Tuning a minibinder against Immunity protein 42

The target is Immunity protein 42 from Psychrobacter, possibly a single domain of it.

Target sequence: MKKIGNGVIFFEVDDSYSFDGLLPLRINIKGHYLGTLESPTYLTSFMGEMESIVQDNCYLNENARIDNIESILFNEYGELVDMYRITIEETFDDFSKRVVRNNESIFFYFKLFSNAFFEYSEVKENEDILECISKKDYVDALALLKEYTASLNI

Starting minibinder: MERERREVDEFYEKEKDKDPRVDDYYRSFLLQTAVMPELHPGRYERFFRRAARRFVDRVRRLFRRR

Computed backbone of the complex, before any changes:
């Protein structure tokens, strides 16, 4: 088991099991786990989704701040909006997920569904997790993961 | 499940030339449905149907985000 990244965000990888571009992998953002190691993740598509967070304008909201992010993600009825939804890979589908970035920071929202397909001993179901990290910390962690996975596969 | 598999393949053939990411999403679907019977026996049908639905949804969302 390896941890790739930094103290703000890291990827936890089980490199003892790797098959045809599949690798068991989950994300930890400021102490909160997202995803599962019970099944492997297809790296090519995963990396593309992770890069889209800082490249794709559908996640961009220049006015997003710590003091208004809840009003951006939830409507007037307290319901989560669909606009900033991100899929990632199959191994992340037990979580409701949203991502919003501004010029400097990335806001991650996620919540484990109560009818999860996989088991999560380290994650509380139905708990809203909302964290903000710097874009630099995200990009640095992702670069380390890219370097590490390049060393593993064909 | 033969019908669902055929529907995924037909959808892929129709969409594959529109964006190179469609190939990556389809490959993910094929690889994950190939390994699931070994890793989680007895859960394959439920997993397959979820994976098929998510593949179609990923492609459709890709084009909505444009």
């Amino acid at each position: 088991m390896k941890k790739i990244g930094n103290g703000v965000i890291f990827f936890e990888v089980d490199d003892s099991y790797s098959f045809d571009g599949l690798l068991p992998l989950r994300i930890n953002i400021k102490g909160h786990y997202l995803g599962t190691l019970e099944s492997p993740t297809y790296l090519t598509s995963f990396m593309g989704e992770m890069e889209s967070i800082v490249q794709d304008n559908c996640y961009l909201n220049e006015n997003a701040r710590i003091d208004n992010i809840e009003s951006i993600l939830f409507n007037e009825y307290g319901e989560l909006v669909d606009m900033y939804r991100i899929t990632i890979e199959e191994t992340f589908d037990d979580f409701s997920k949203r991502v919003v970035r501004n010029n400097e920071s990335i806001f991650f929202y996620f919540k484990l569904f109560s009818n999860a397909f996989f088991e999560y001993s380290e994650v509380k179901e139905n708990e809203d997790i909302l964290e903000c990290i710097s874009k630099k910390d995200y990009v640095d962690a992702l670069a380390l993961l890219k370097e590490y996975t390049a060393s593993l596969n064909i | 499940m033969e019908r669902e598999r055929r529907e995924v393949d037909e959808f892929y053939e129709k969409e594959k030339d529109k964006d190179p990411r469609v190939d990556d999403y389809y490959r993910s679907f094929l690889l994950q449905t190939a390994v699931m019977p070994e890793l989680h026996p007895g859960r394959y049908e439920r997993f397959f149907r979820r994976a098929a639905r998510r593949f179609v949804d990923r492609v459709r969302r890709l084009f909505r985000r444009r």

All structures and effects on binding here are computed, and none was measured by experiment.

The first step is Q32R+R46H. Gln32, on the binder's second helix, rests against target Glu90, and Arg46, on its third helix, lies on target Phe117. Predicted binding is worse than that of the starting design, which remains the current lead. The variant has no reliable bound pose, so there are no new contacts to show which mutation is responsible.

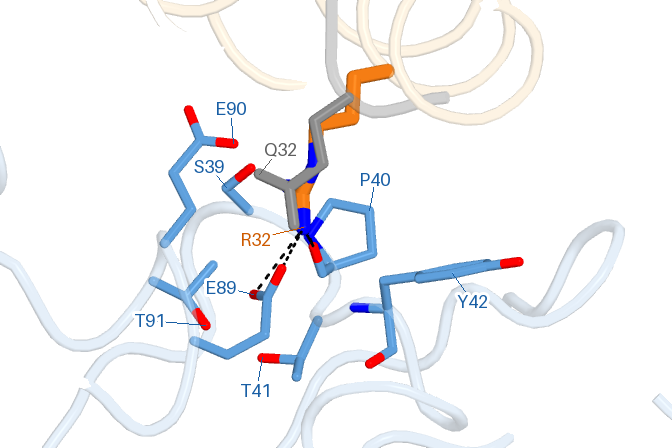
Q32R near target Pro40, Tyr42 and Glu90, with the old side chain gray, the new one orange and target residues blue. Each close-up shows one of several predicted models, with close polar atoms joined by dashes; a bond that most other predictions lack is treated as absent in the text.

Next is H40N+R43Q, in the binder loop between those helices. His40 touches target Glu38 and Phe118, Arg43 touches Phe117, and they hydrogen-bond to the backbones of Glu38 and Phe117, respectively. Binding is expected to decrease, so the pair is dropped. No dependable pose emerges, but the smaller amides may cover the aromatic patch less well.

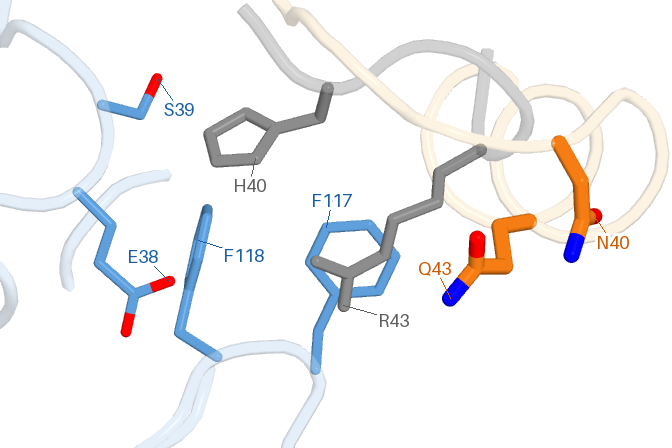
H40N and R43Q near target Glu38, Phe117 and Phe118.

L31M+F47P changes both helices. Leu31 sits against target Asp20, Leu22 and Tyr42, and Phe47 against Glu90 and Phe117. These mutations impair predicted binding and are not kept. The placement is uncertain. Proline, which lacks the backbone NH a helix needs, is the natural suspect, though methionine may contribute.

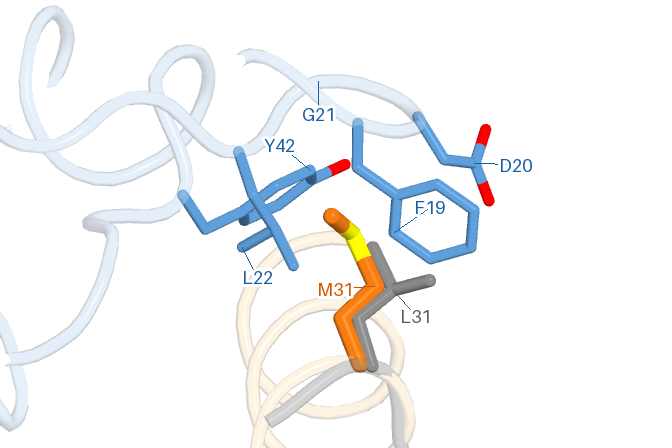
L31M, overlaid on the lead's pose, near target Asp20, Leu22 and Tyr42.

Y25R replaces a second-helix tyrosine that hydrogen-bonds to target Glu49. Predicted binding is far worse than that of the current lead, which stays. Arginine might seem a good partner for glutamate, yet no convincing complex forms in the model. The ring may provide shape or support that a flexible chain cannot.

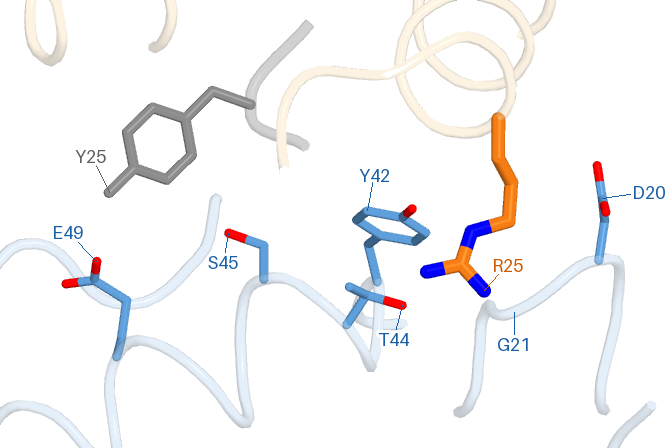
Y25R, overlaid on the lead's pose, near target Ser45 and Glu49.

In R43F+R61W, loop residue Arg43 starts on target Phe117, while Arg61, late in the third helix, lies against the like-charged target Arg85. Binding is expected to fall, and the pair is discarded. With no trustworthy pose the cause is unclear, but any relief of repulsion evidently fails to offset the cost of these aromatics.

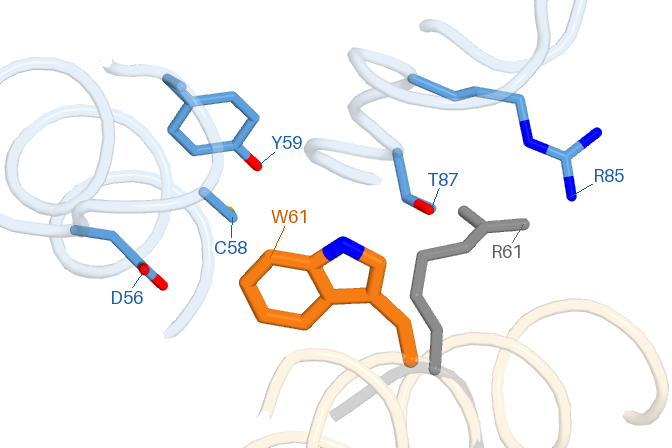
R61W, overlaid on the lead's pose, near target Arg85 and Thr87.

R54H sits midway along the third helix. Arg54 lies across target Glu89, Glu90 and Asp93, forms salt bridges with the last two, and hydrogen-bonds to the backbones of Ile88 and Glu89. The mutation greatly improves predicted binding, and this becomes the current lead. His54 covers the same acidic residues and hydrogen-bonds to Asp93 and the Ile88 backbone. Binder Arg58 gains a salt bridge to target Glu49, while binder Arg65 lets go of Asp56, Cys58 and Tyr59. A compact polar ring probably lets the helix seat better, even at the cost of its own salt bridges.

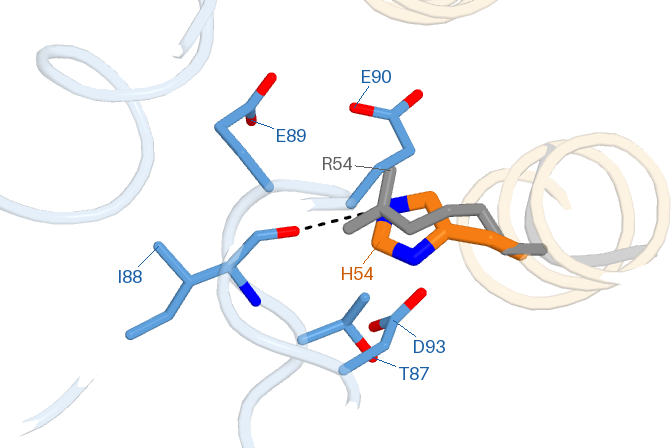
R54H near target Ile88, Glu89, Glu90 and Asp93.

Q32M+M36E returns to the second helix. Gln32 now hydrogen-bonds to the backbone of target Pro40 as well as touching Glu90, and Met36 leans on Phe117. Modelled binding is far worse, so the current lead stands. The pose is unresolved. Methionine cannot replace the amide's hydrogen bond, though this step cannot separate that loss from the added charge.

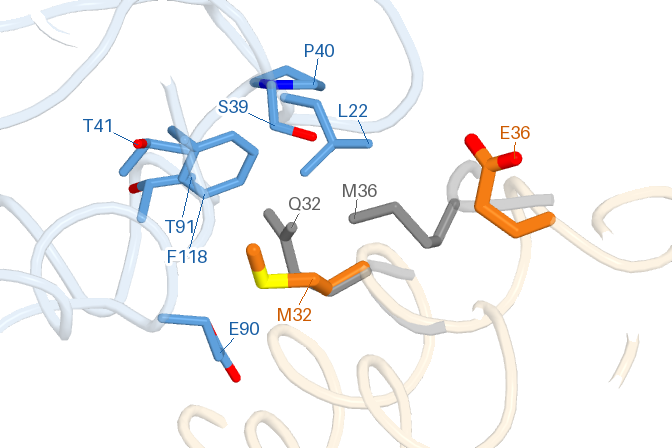
Q32M and M36E, overlaid on the lead's pose, near target Pro40, Glu90 and Phe118.

L31E+Q32E alters Leu31, which contacts target Leu22 and Tyr42, and Gln32, still at Pro40 and Glu90. Binding is expected to drop sharply, and neither is kept. The model finds no firm placement. Plausibly one carboxylate is unwelcome on a hydrophobic patch and the other is repelled by target Glu90.

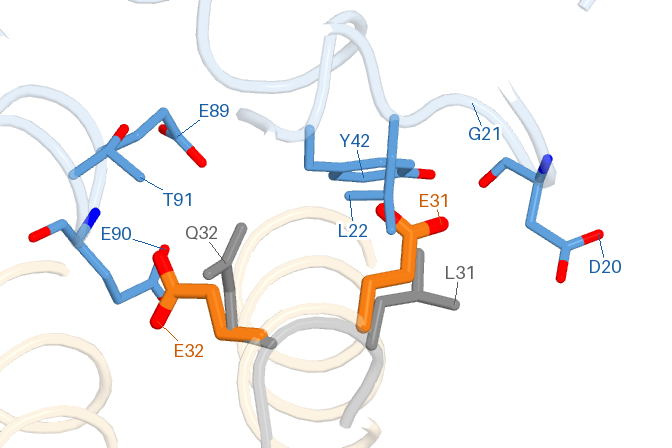
L31E and Q32E, overlaid on the lead's pose, near target Leu22, Tyr42 and Glu90.

M36E+P37K changes Met36, on target Phe117, and its second-helix neighbor Pro37, which has no consistent target contact. Together they greatly improve predicted binding and are carried forward. Glu36 only grazes target Ser39, and Lys37 makes no lasting contact. Elsewhere, binder Leu31 regains Asp20 and binder Arg43 reaches Phe118 and the Glu38 backbone, while Ser28 and His40 give up hydrogen bonds to Glu90 and Glu38, respectively. The benefit looks indirect, perhaps from removing a helix proline, although neither mutation is tested alone. Since Glu36 is tolerated here, suspicion for the Q32M+M36E result shifts toward Q32M.

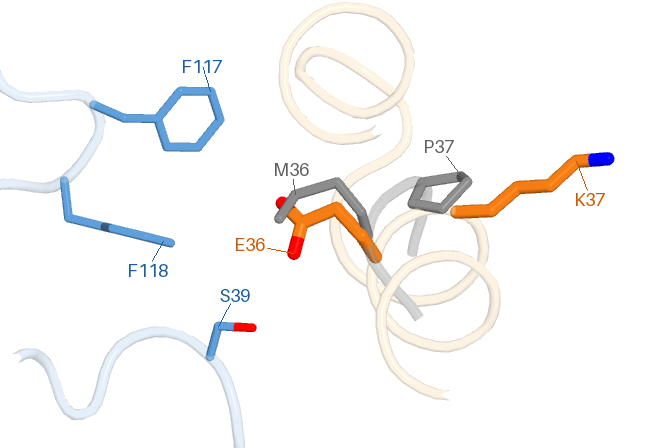
M36E and P37K near target Ser39, Phe117 and Phe118.

H54R puts arginine back where His54 touches target Glu89 and Glu90 and hydrogen-bonds to Asp93 and the Ile88 backbone. Predicted binding is far worse than that of the current lead, so histidine stays. The salt bridges to Glu90 and Asp93 return, but binder Arg58 loses Glu49 and binder Leu31 loses Asp20. This supports the idea that position 54 affects how the whole binder sits.

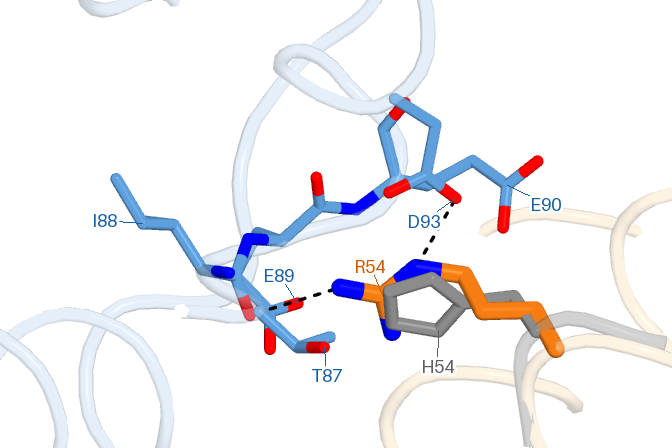
H54R near target Ile88, Glu89, Glu90 and Asp93.

R46V+F47R acts early in the third helix, where Arg46 touches target Phe117 and Phe47 touches Glu90, Phe117 and Phe118. Binding is expected to increase, making this the current lead. Val46 still meets Phe117. Arg47 keeps the old ring's partners and adds a salt bridge to Glu90 and a hydrogen bond to Ser39, although binder Arg43 loses Phe118 and the Glu38 backbone. Arginine likely suits this mixed site because it can lie against rings while pairing with an acid, but valine may share the credit.

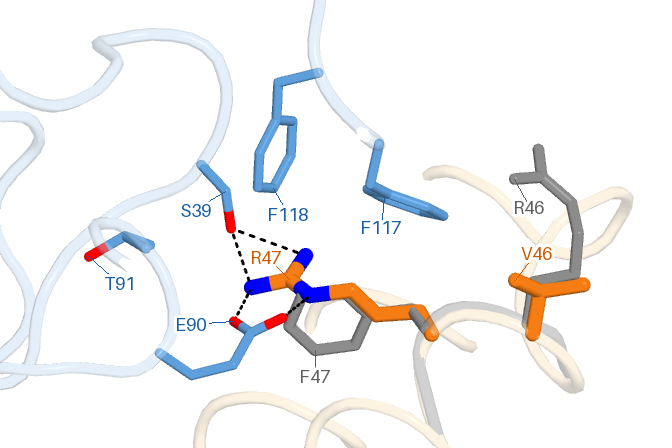
R46V and F47R near target Ser39, Glu90, Phe117 and Phe118.

In Y25Q+H54Y, Tyr25 begins against target Ser45, and His54 is hydrogen-bonded to Asp93 and the backbones of Ile88 and Glu90. The pair severely impairs predicted binding and is set aside. There is no credible pose to inspect. Tyrosine may be too bulky at 54, and losing the ring at 25 may hurt too, as Y25R suggests.

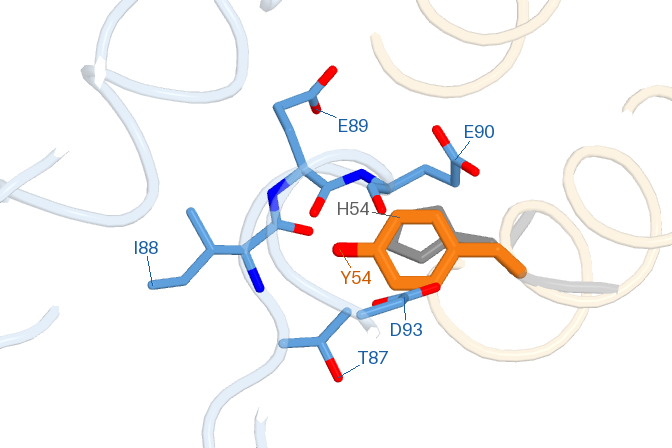
H54Y, overlaid on the lead's pose, near target Ile88, Glu90 and Asp93.

R47Y+R58Q replaces two third-helix arginines. Arg47 contacts target Ser39, Glu90, Phe117 and Phe118, while Arg58 bridges to Glu49 and Glu89, hydrogen-bonds to Ser45 and touches Thr87. Predicted binding is far worse, and both arginines stay. Tyr47 keeps the aromatic contacts and hydrogen-bonds to Glu90, and Gln58 hydrogen-bonds to Glu89 and the Ile88 backbone. Neutral hydrogen bonds seem a poor substitute for salt bridges at these sites.

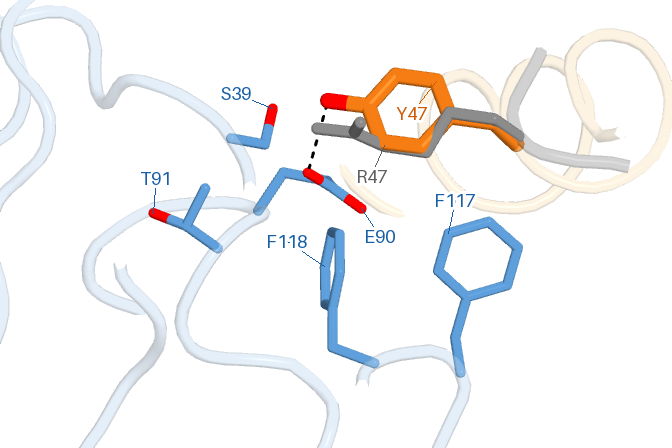
R47Y near target Ser39, Glu90, Phe117 and Phe118.

A51L enlarges a third-helix alanine that only brushes target Glu90. Binding is expected to stay about level, and the current lead keeps alanine. Leu51 does press on Glu90, and binder Glu36 gains a hydrogen bond to Ser39. However, binder Gln32 loses its bond to Ser39, Arg43 its salt bridge to Glu38, and Arg47 its packing against Glu90. The gains and losses appear to cancel.

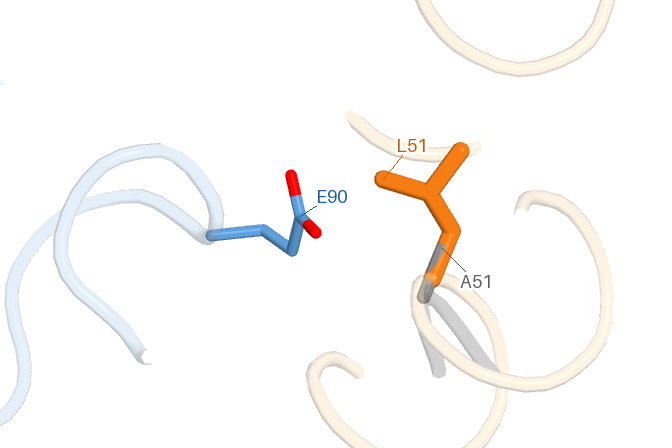
A51L beside target Glu90.

L31P changes the second-helix leucine nestled among target Asp20, Leu22 and Tyr42. It strongly impairs predicted binding and is dropped. No well-defined complex results, probably because proline both distorts the helix and removes much of the hydrophobic contact.

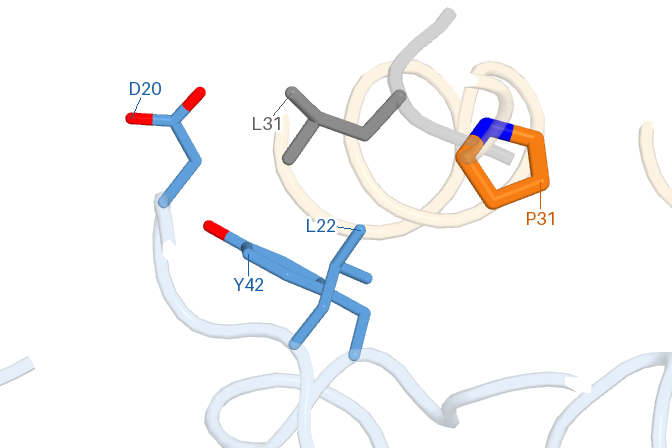
L31P, overlaid on the lead's pose, near target Asp20, Leu22 and Tyr42.

R47Y+H54R alters Arg47, salt-bridged to target Glu90 beside Phe117 and Phe118, and His54, which lies along Ile88, Glu89, Glu90 and Asp93. Modelled binding is far worse than that of the current lead, which is retained. Tyr47 holds only Phe117. Arg54 bridges to Glu90 and Asp93, but binder Arg50 loses its packing and backbone bond with Glu90. Moving the positive charge along the helix apparently does not compensate, consistent with H54R alone.

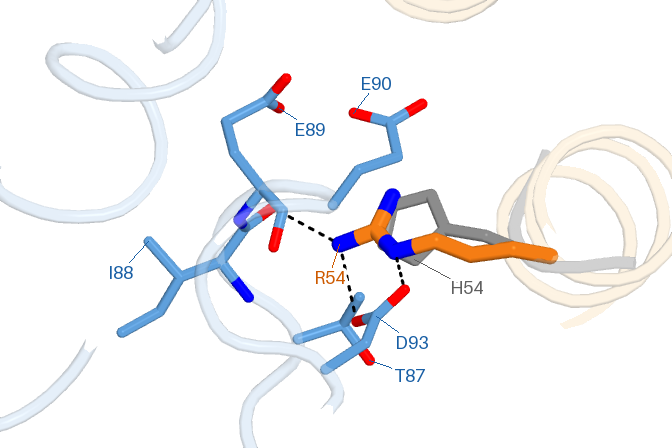
H54R near target Glu89, Glu90 and Asp93.

V35A+R50Y touches both helices. Val35 rests on target Phe19 and Pro40, while Arg50 lies on Phe117 and forms salt bridges with Glu90 and Asp94. Binding is expected to decrease greatly, so neither is adopted. Ala35 reaches only Phe19, and Tyr50 scarcely meets Glu90. Reduced hydrophobic cover and lost charge pairing could both contribute.

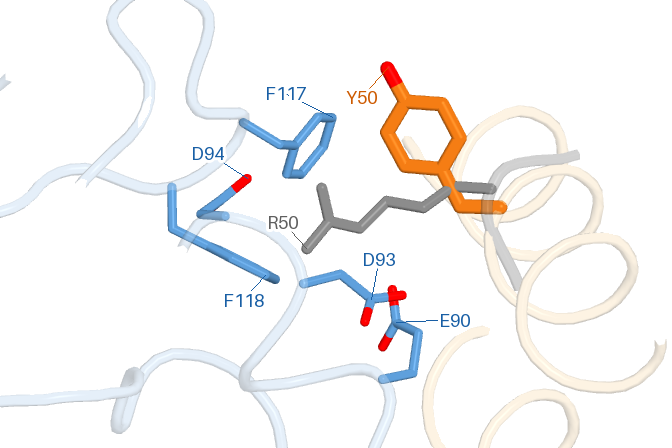
R50Y near target Glu90, Asp94 and Phe117.

In S28M+R47K, second-helix Ser28 starts against target Tyr42 with a hydrogen bond to Glu89, and Arg47 spans Ser39, Glu90, Phe117 and Phe118. The pair badly impairs predicted binding and is not carried forward. The binder's position becomes uncertain. Methionine may crowd a small polar site, while lysine keeps the charge but lacks arginine's flat hydrogen-bonding end.

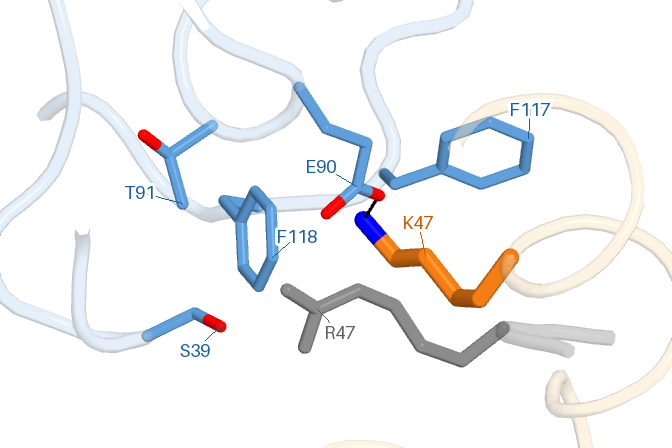
R47K near target Ser39, Glu90, Phe117 and Phe118.

S28Q+H54F changes Ser28, at target Tyr42 and Glu89, and His54, bonded to Asp93 and the nearby target backbone. Predicted binding is far worse, leaving the current lead in place. Again no pose can be trusted. Phenylalanine cannot make histidine's side-chain hydrogen bonds, and glutamine may be too long for position 28.

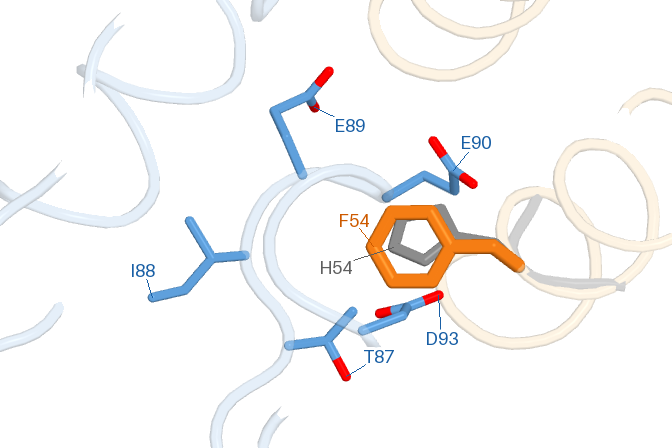
H54F, overlaid on the lead's pose, near target Ile88, Glu90 and Asp93.

The best design overall carries M36E+P37K+R46V+F47R+R54H. It has a confidently modelled interface and is predicted to bind far better than the starting design.

Final sequence: MERERREVDEFYEKEKDKDPRVDDYYRSFLLQTAVEKELHPGRYEVRFRRAARHFVDRVRRLFRRR

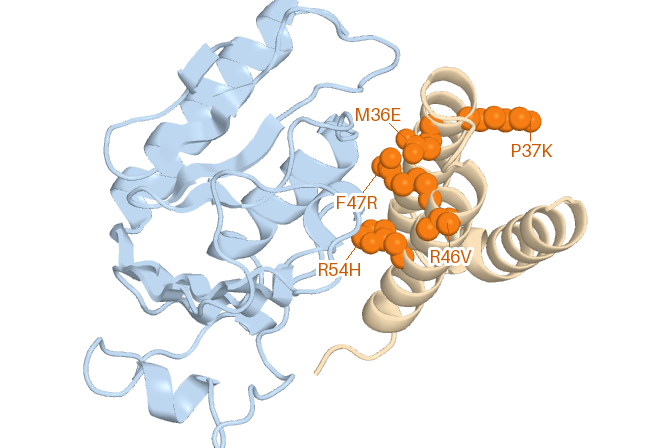
The whole final complex, with the target pale blue, the binder pale orange and side chains that differ from the start as orange spheres.

For this target, the predictions favor a third helix that puts positive charge in particular places: Arg47 between target Glu90 and the Phe117/Phe118 rings, Arg50 at Glu90 and Asp94, and Arg58 at Glu49 and Glu89. Valine is enough at binder position 46 when paired with Arg47. The best-supported preference is the compact, polar His54 beside target Asp93, which beats arginine despite the acidic surroundings.

On the second helix, they favor hydrophobic Leu31 against target Leu22 and Tyr42, Val35 against Phe19 and Pro40, and the Tyr25 ring near Ser45. Between these belong a small polar Ser28 for target Glu89 and a neutral Gln32 amide for Ser39 and Pro40. Glu36 with Lys37 is preferred to the original methionine and proline, and loop residue Arg43 is worth keeping near target Glu38 and Phe117.

The predictions argue against prolines in the contact helices, acids at binder positions 31 and 32, larger side chains at 28, bigger aromatics at 54, and neutral replacements for the salt-bridging arginines. Extra bulk at 51 brings no predicted gain. Many of these preferences come from paired mutations, so they are less certain than those tested singly at 25, 31, 51 and 54.